Designing a minibinder for a Saprospiraceae Mrr domain protein

This site asks a binder to handle two kinds of chemistry side by side. A largely polar loop offers backbone and side chains for hydrogen bonding, while the neighboring helix presents leucines and a methionine among lysines and arginines. The target is a type IV restriction endonuclease Mrr domain-containing protein from Saprospiraceae. All structures here, and all verdicts on whether binding rises, falls or holds, come from computation rather than measurement.

Target sequence: MMESVALPMSKDDDLIKKILDSFVSRGGYTEVKANIDGFETPSALSNKESEDRVVPDITALKRNGRWYIEVVRKDGEVERTVSKWKLLSMLGKARNGGLILMAPSGQYAFAERLTKKHDIHCKIVKM

Starting minibinder: SELDEDEIDREAKANGGVTLSELIAAGFRAPDPDDDDPDFTLRDLVRANPDNPAEVLRLIAKLFGLQ

Structure prediction before any mutation:
Amino acid sequence: MMESVALPMSKDDDLIKKILDSFVSRGGYTEVKANIDGFETPSALSNKESEDRVVPDITALKRNGRWYIEVVRKDGEVERTVSKWKLLSMLGKARNGGLILMAPSGQYAFAERLTKKHDIHCKIVKM
Amino acid sequence: SELDEDEIDREAKANGGVTLSELIAAGFRAPDPDDDDPDFTLRDLVRANPDNPAEVLRLIAKLFGLQ
């Protein structure tokens, strides 16, 4: 049901919306939250001493598990990306779910290499 | 067994890192997709990684620039 959006979206927002309209909508997920306008923002790791927040791209429930769904991005700082993915993987496993990485065209090998190098337990899905 | 917070904090402090007590005092909260579940805490996240609970603290410190 994603028609042409009246307002331009950022490239990241467009990818998140595509995932919501396809993978998530067909995947039997409930309590869907997403870090884009028009959706409830996922719960973040934050502190009161800083304005910085670590916000997942998408969170959702499937059966009895909490899932963290992240768009693969090459343009971020690698060390920060690894730390975020590791933490989200740990959070998902602690809540009977896990981390899913959604890889846009050309990003699958990057995600596979990075997660293997850093021993990050997750599922990688081609968009 | 129970989380040994004093041992975890001593180890973190000895390595020059942030402690679990410091993060809790600073108001750090684990992401909670269900706002009605107040029982899931930083302690629960650390407990879920029993092989290296200090790794959770280190990851948080890196993400927020705490050293």

At the start, binder F28, R29 and P31 lie along the target loop from S43 to N47. Binder F40, L45, L59 and L63 cover the target helix from R80 to R95, and binder F64 meets the target's L45, S46 and D52 through V54. Every swap is in the binder, and each mutant is compared with the working design, the best so far.

The mutant combining G27A and F28L is a far poorer predicted binder. Binder G27 originally grazes target S46, N47 and K48, and F28 rests on S46 and N47, but the mutant has no reliable pose. The loop may need glycine's backbone freedom, though the swaps cannot be separated.

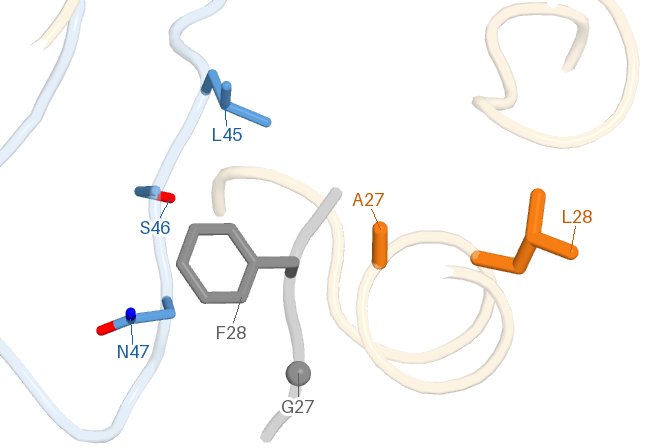
G27A and F28L overlaid on the earlier pose near target L45, S46 and N47, with old side chains gray, new ones orange and target residues blue. The close-ups each come from a single predicted structure, whose polar contacts are dashed; only those that persist from model to model count as bonds in the text.

A30R is predicted to destabilize the complex. The alanine lightly touches target A44 and L45, and with arginine the model finds no convincing placement. A long, charged side chain may be hard to accommodate beside these nonpolar residues.

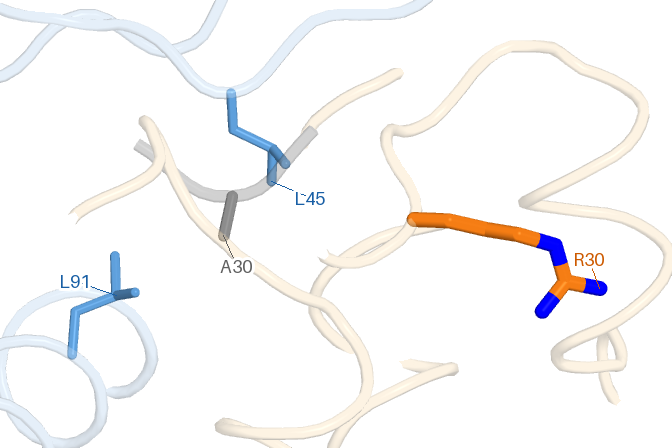
A30R overlaid on the earlier pose, near target L45 and L91.

D32P leaves predicted binding about the same. The aspartate hydrogen-bonds to target S43 through backbone and forms a salt bridge with R95, whereas proline only leans on S43. Those polar contacts seem dispensable, and the starting sequence remains the working design.

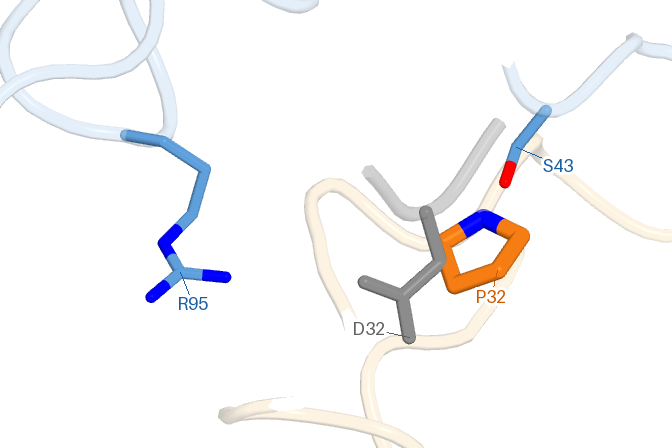
D32P with target S43 and R95.

Together, E55N and L63F make little difference to predicted stability. Binder position 55 trades a salt bridge with target K86 for contact with M90. At 63, phenylalanine keeps target V54, R80 and L87 but gives up S83, K84 and the backbone hydrogen bond to R80. Gains and losses may cancel, and neither swap is kept.

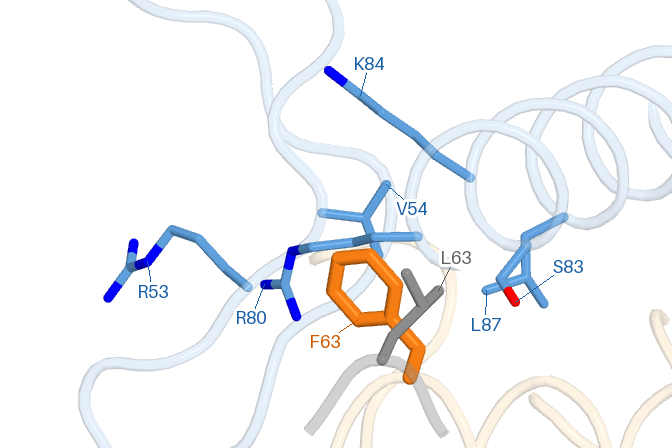
L63F among target R53, V54, R80, S83, K84 and L87.

Pairing L59Y with F64L gives a poorer predicted binder. Binder L59 sits against target S83, K86 and M90, and F64 spans L45, S46 and D52 through V54. The mutant's pose is too uncertain to read, although leucine would plausibly cover less of that broad patch than a ring does.

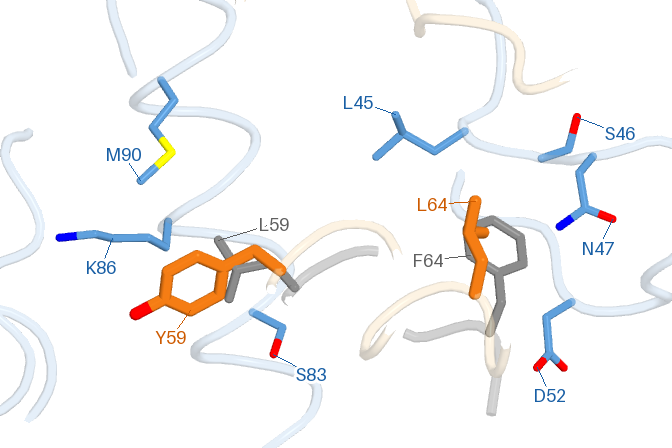
F64L and L59Y near target L45, S46, D52, S83, K86 and M90.

With D37S, the complex is predicted to be about as stable as before. The salt bridge to target R95 disappears and serine finds no lasting partner, suggesting that this charge pair contributes little. The swap is not retained.

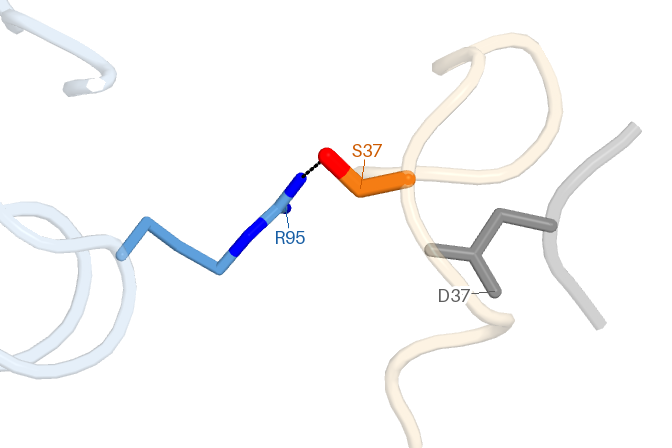
D37S and target R95, with the old binder overlaid on the new pose.

L45F with L63W is predicted to stabilize the complex. Binder F45 keeps the leucine's contacts with target M90 and L91 and adds L87. W63 retains target V54, R80 and K84, including the backbone hydrogen bond to R80, while releasing S83 and L87. Larger rings may cover the nonpolar surface and the aliphatic stems of the basic residues more fully. This pair enters the working design.

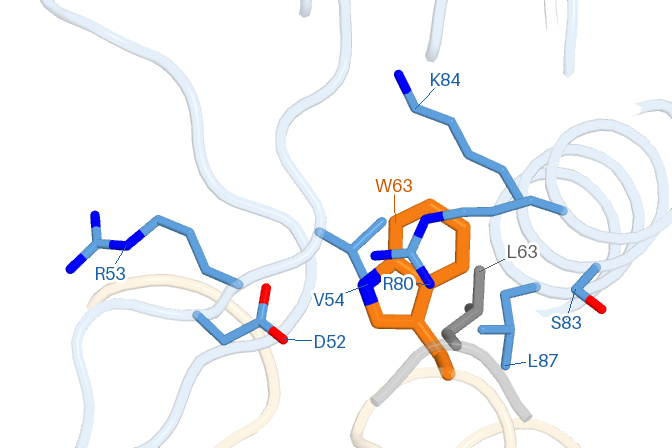
L63W among target D52, R53, V54, R80, S83, K84 and L87.

F28I makes a far better predicted binder and is carried forward. Both side chains contact target N47, so the local contact does not explain the gain. Elsewhere, binder W63 exchanges its hydrogen bond to target R80 for one to the R53 backbone, F64 gains S46 and N47, and A26 loses a backbone hydrogen bond to N47. The compact, branched isoleucine may let these neighbors settle better against the target loop.

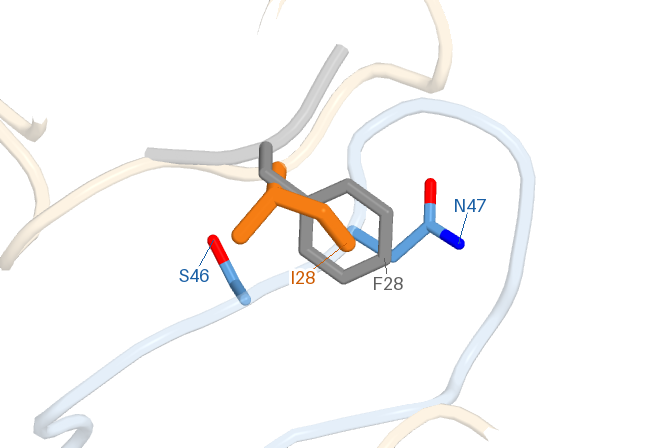
F28I beside target S46 and N47.

The R29W and L59I mutant is predicted to destabilize the complex. Tryptophan preserves the backbone pairing with target S46 and the contact with K48, while removing a like-charge encounter with that lysine. Isoleucine keeps target K86 and L87 but loses S83. Binder W63 and F64 also lose their contacts with target R53, which may outweigh any electrostatic relief.

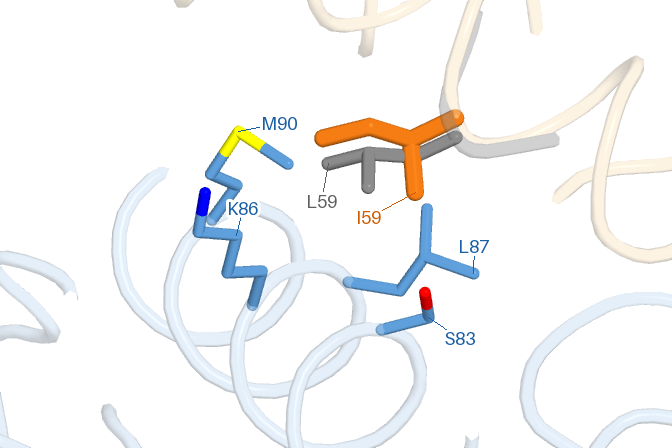
L59I near target S83, K86, L87 and M90.

G27W plus F64Q yields a far poorer predicted binder. In the working design, G27 pairs backbone to backbone with target K48, and F64 covers L45 through N47 and D52 through V54. In the mutant, W27 has no persistent contact and Q64 merely brushes K48. The pose shifts, and binder R29 loses its backbone bond to target S46. Either swap could be responsible, since both disturb the grip on the same loop.

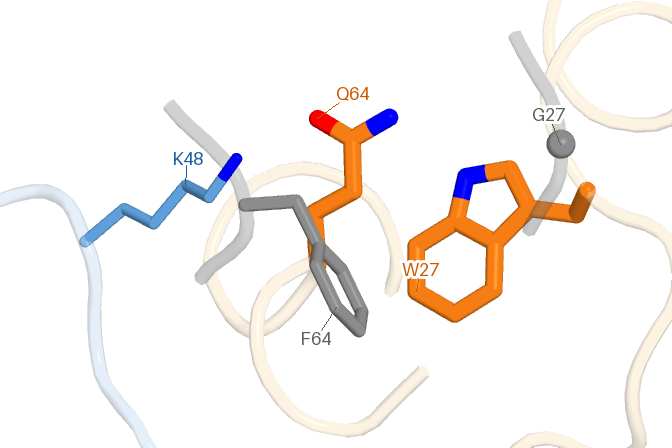
F64Q and G27W near target K48, with the old binder overlaid on the new pose.

Predicted binding holds roughly steady with D36N and E55Q, which are not adopted. Binder position 36 exchanges a salt bridge with target R66 for contacts with L61 and N64, and Q55 only skims K86, the glutamate's salt-bridge partner. Again, charge pairs appear replaceable, perhaps because water competes for them.

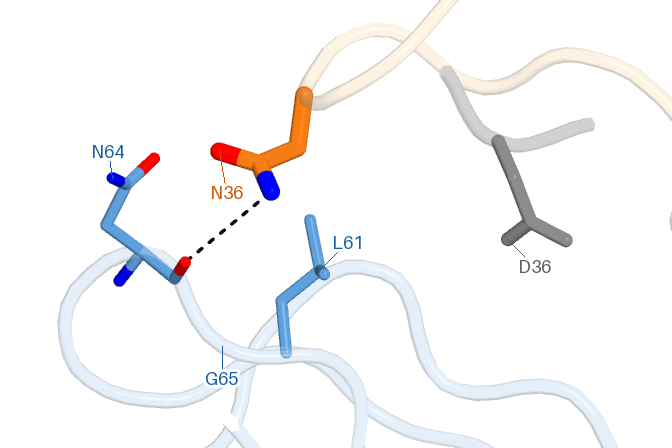
D36N near target L61, N64 and G65, with the old binder overlaid on the new pose.

A30V and D35E together are predicted to stabilize the complex, and both join the working design. Valine touches target A44 and L45 as lightly as alanine does, and also grazes R95. Binder D35 lies close to the like-charged target E40, whereas E35 has no regular partner. Binder P31 gains target S43 and L45, though binder F45 loses target L45. Reduced repulsion, a better-seated loop or both could account for the result.

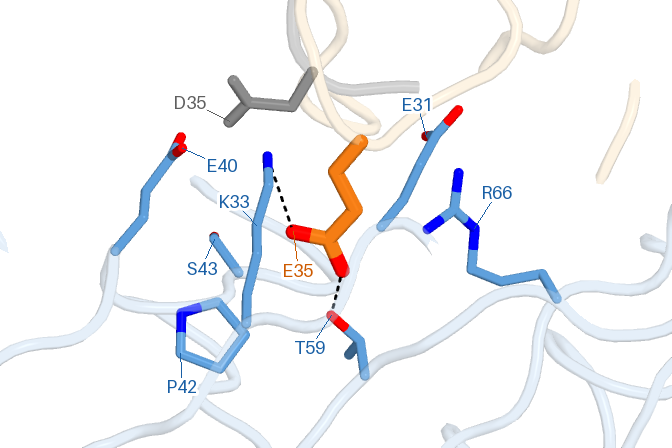
D35E near target E31, K33, E40, S43 and R66.

L59Y on its own leaves predicted stability essentially unchanged and is not kept. Tyrosine maintains the leucine's contacts with target S83, K86 and L87 and adds M90, while binder F45 loses L87. Its tolerance here points toward F64L as the liability in the earlier pair, although the surrounding sequence now differs.

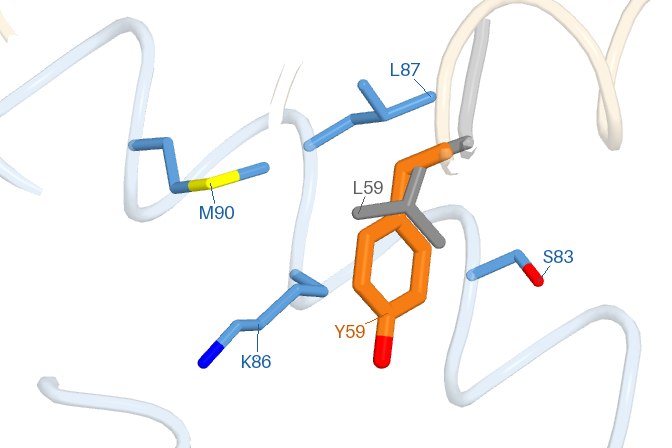
L59Y against target S83, K86, L87 and M90.

I28F with F45Y is predicted to destabilize the complex severely. Binder F28 still meets target N47, but the W63 bond to R53 and the F64 contact with S46, both acquired with isoleucine, vanish. Y45 keeps target M90 and L91, adds target L45, and replaces packing on L87 with a hydrogen bond to its backbone. Undoing F28I could explain much of the loss, so the tyrosine's own effect is unclear.

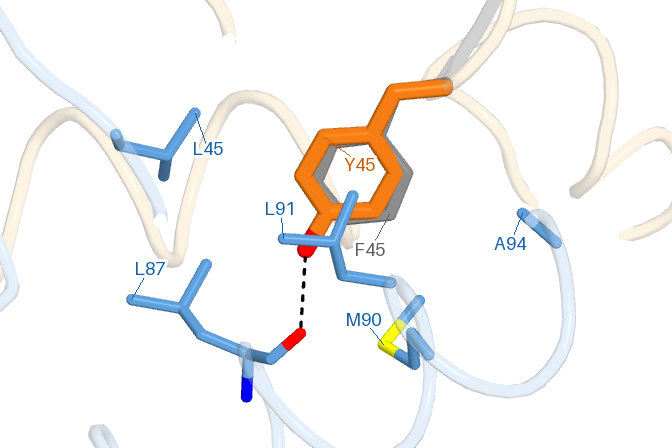
F45Y among target L45, L87, M90, L91 and A94.

The mutant carrying A26V and F45L is a comparable predicted binder and is set aside. Like alanine, V26 only skirts target N47 and E49. Leucine at binder position 45 keeps target M90 and L91 but drops L87. This hints that L63W supplied more of the earlier gain than L45F, though no mutant isolates it.

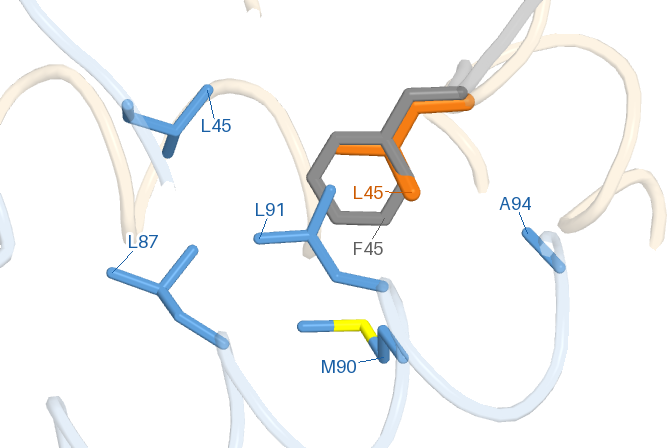
F45L among target L45, L87, M90, L91 and A94.

Combining E35R and F40Y produces a poorer predicted binder. Neither residue at binder position 35 engages the target consistently. F40 rests on target L91, A94 and R95, and tyrosine loses that seat. Its hydroxyl may suit the largely nonpolar patch badly, though the charge reversal could also contribute.

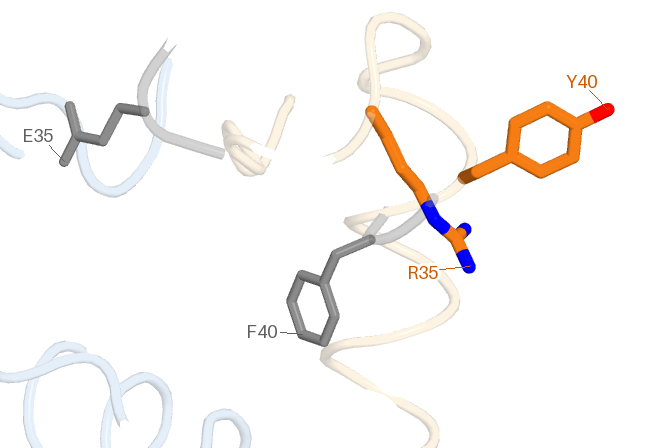
F40Y and E35R, with the old binder overlaid on the new pose and no target residue near enough to draw.

The best design overall carries F28I, A30V, D35E, L45F and L63W. It is a far better predicted binder than the start, and its interface is modelled with confidence.

Final minibinder: SELDEDEIDREAKANGGVTLSELIAAGIRVPDPDEDDPDFTLRDFVRANPDNPAEVLRLIAKWFGLQ

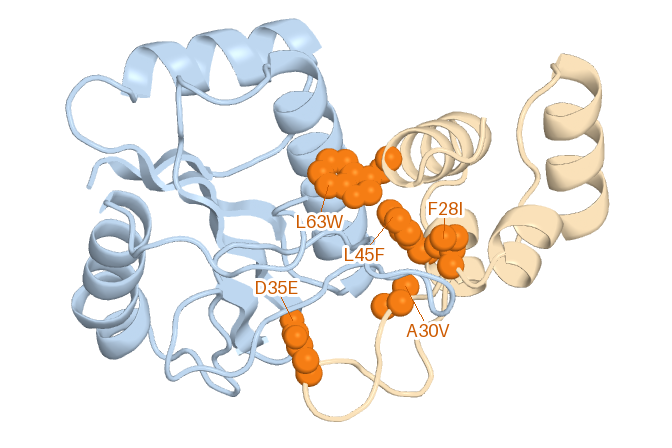
The whole final complex, with the target pale blue, the binder pale orange and side chains that differ from the start as orange spheres.

The predictions favor a binder that follows the target loop with its backbone and covers the adjoining surface with hydrophobic side chains. Binder G27 and R29 pair with the backbone of target K48 and S46. Between them, isoleucine at 28 against target N47 has the clearest support of any swap. Position 30 appears to suit a small nonpolar residue, next to P31 on target S43 through L45.

Across the rest of the site, the predictions favor tryptophan at binder 63 against target V54, R80 and K84, phenylalanine at 64 across the loop, and phenylalanine at 40 on target L91, A94 and R95. Binder 45 accepts leucine or phenylalanine over target M90 and L91, and 59 accepts leucine or tyrosine by target K86 and L87. The salt bridges from binder 32, 36, 37 and 55 seem optional. The predictions argue against arginine at 30 and phenylalanine at 28. On the weaker evidence of paired swaps, they also discourage replacing binder G27 or F64, or adding a hydroxyl to F40.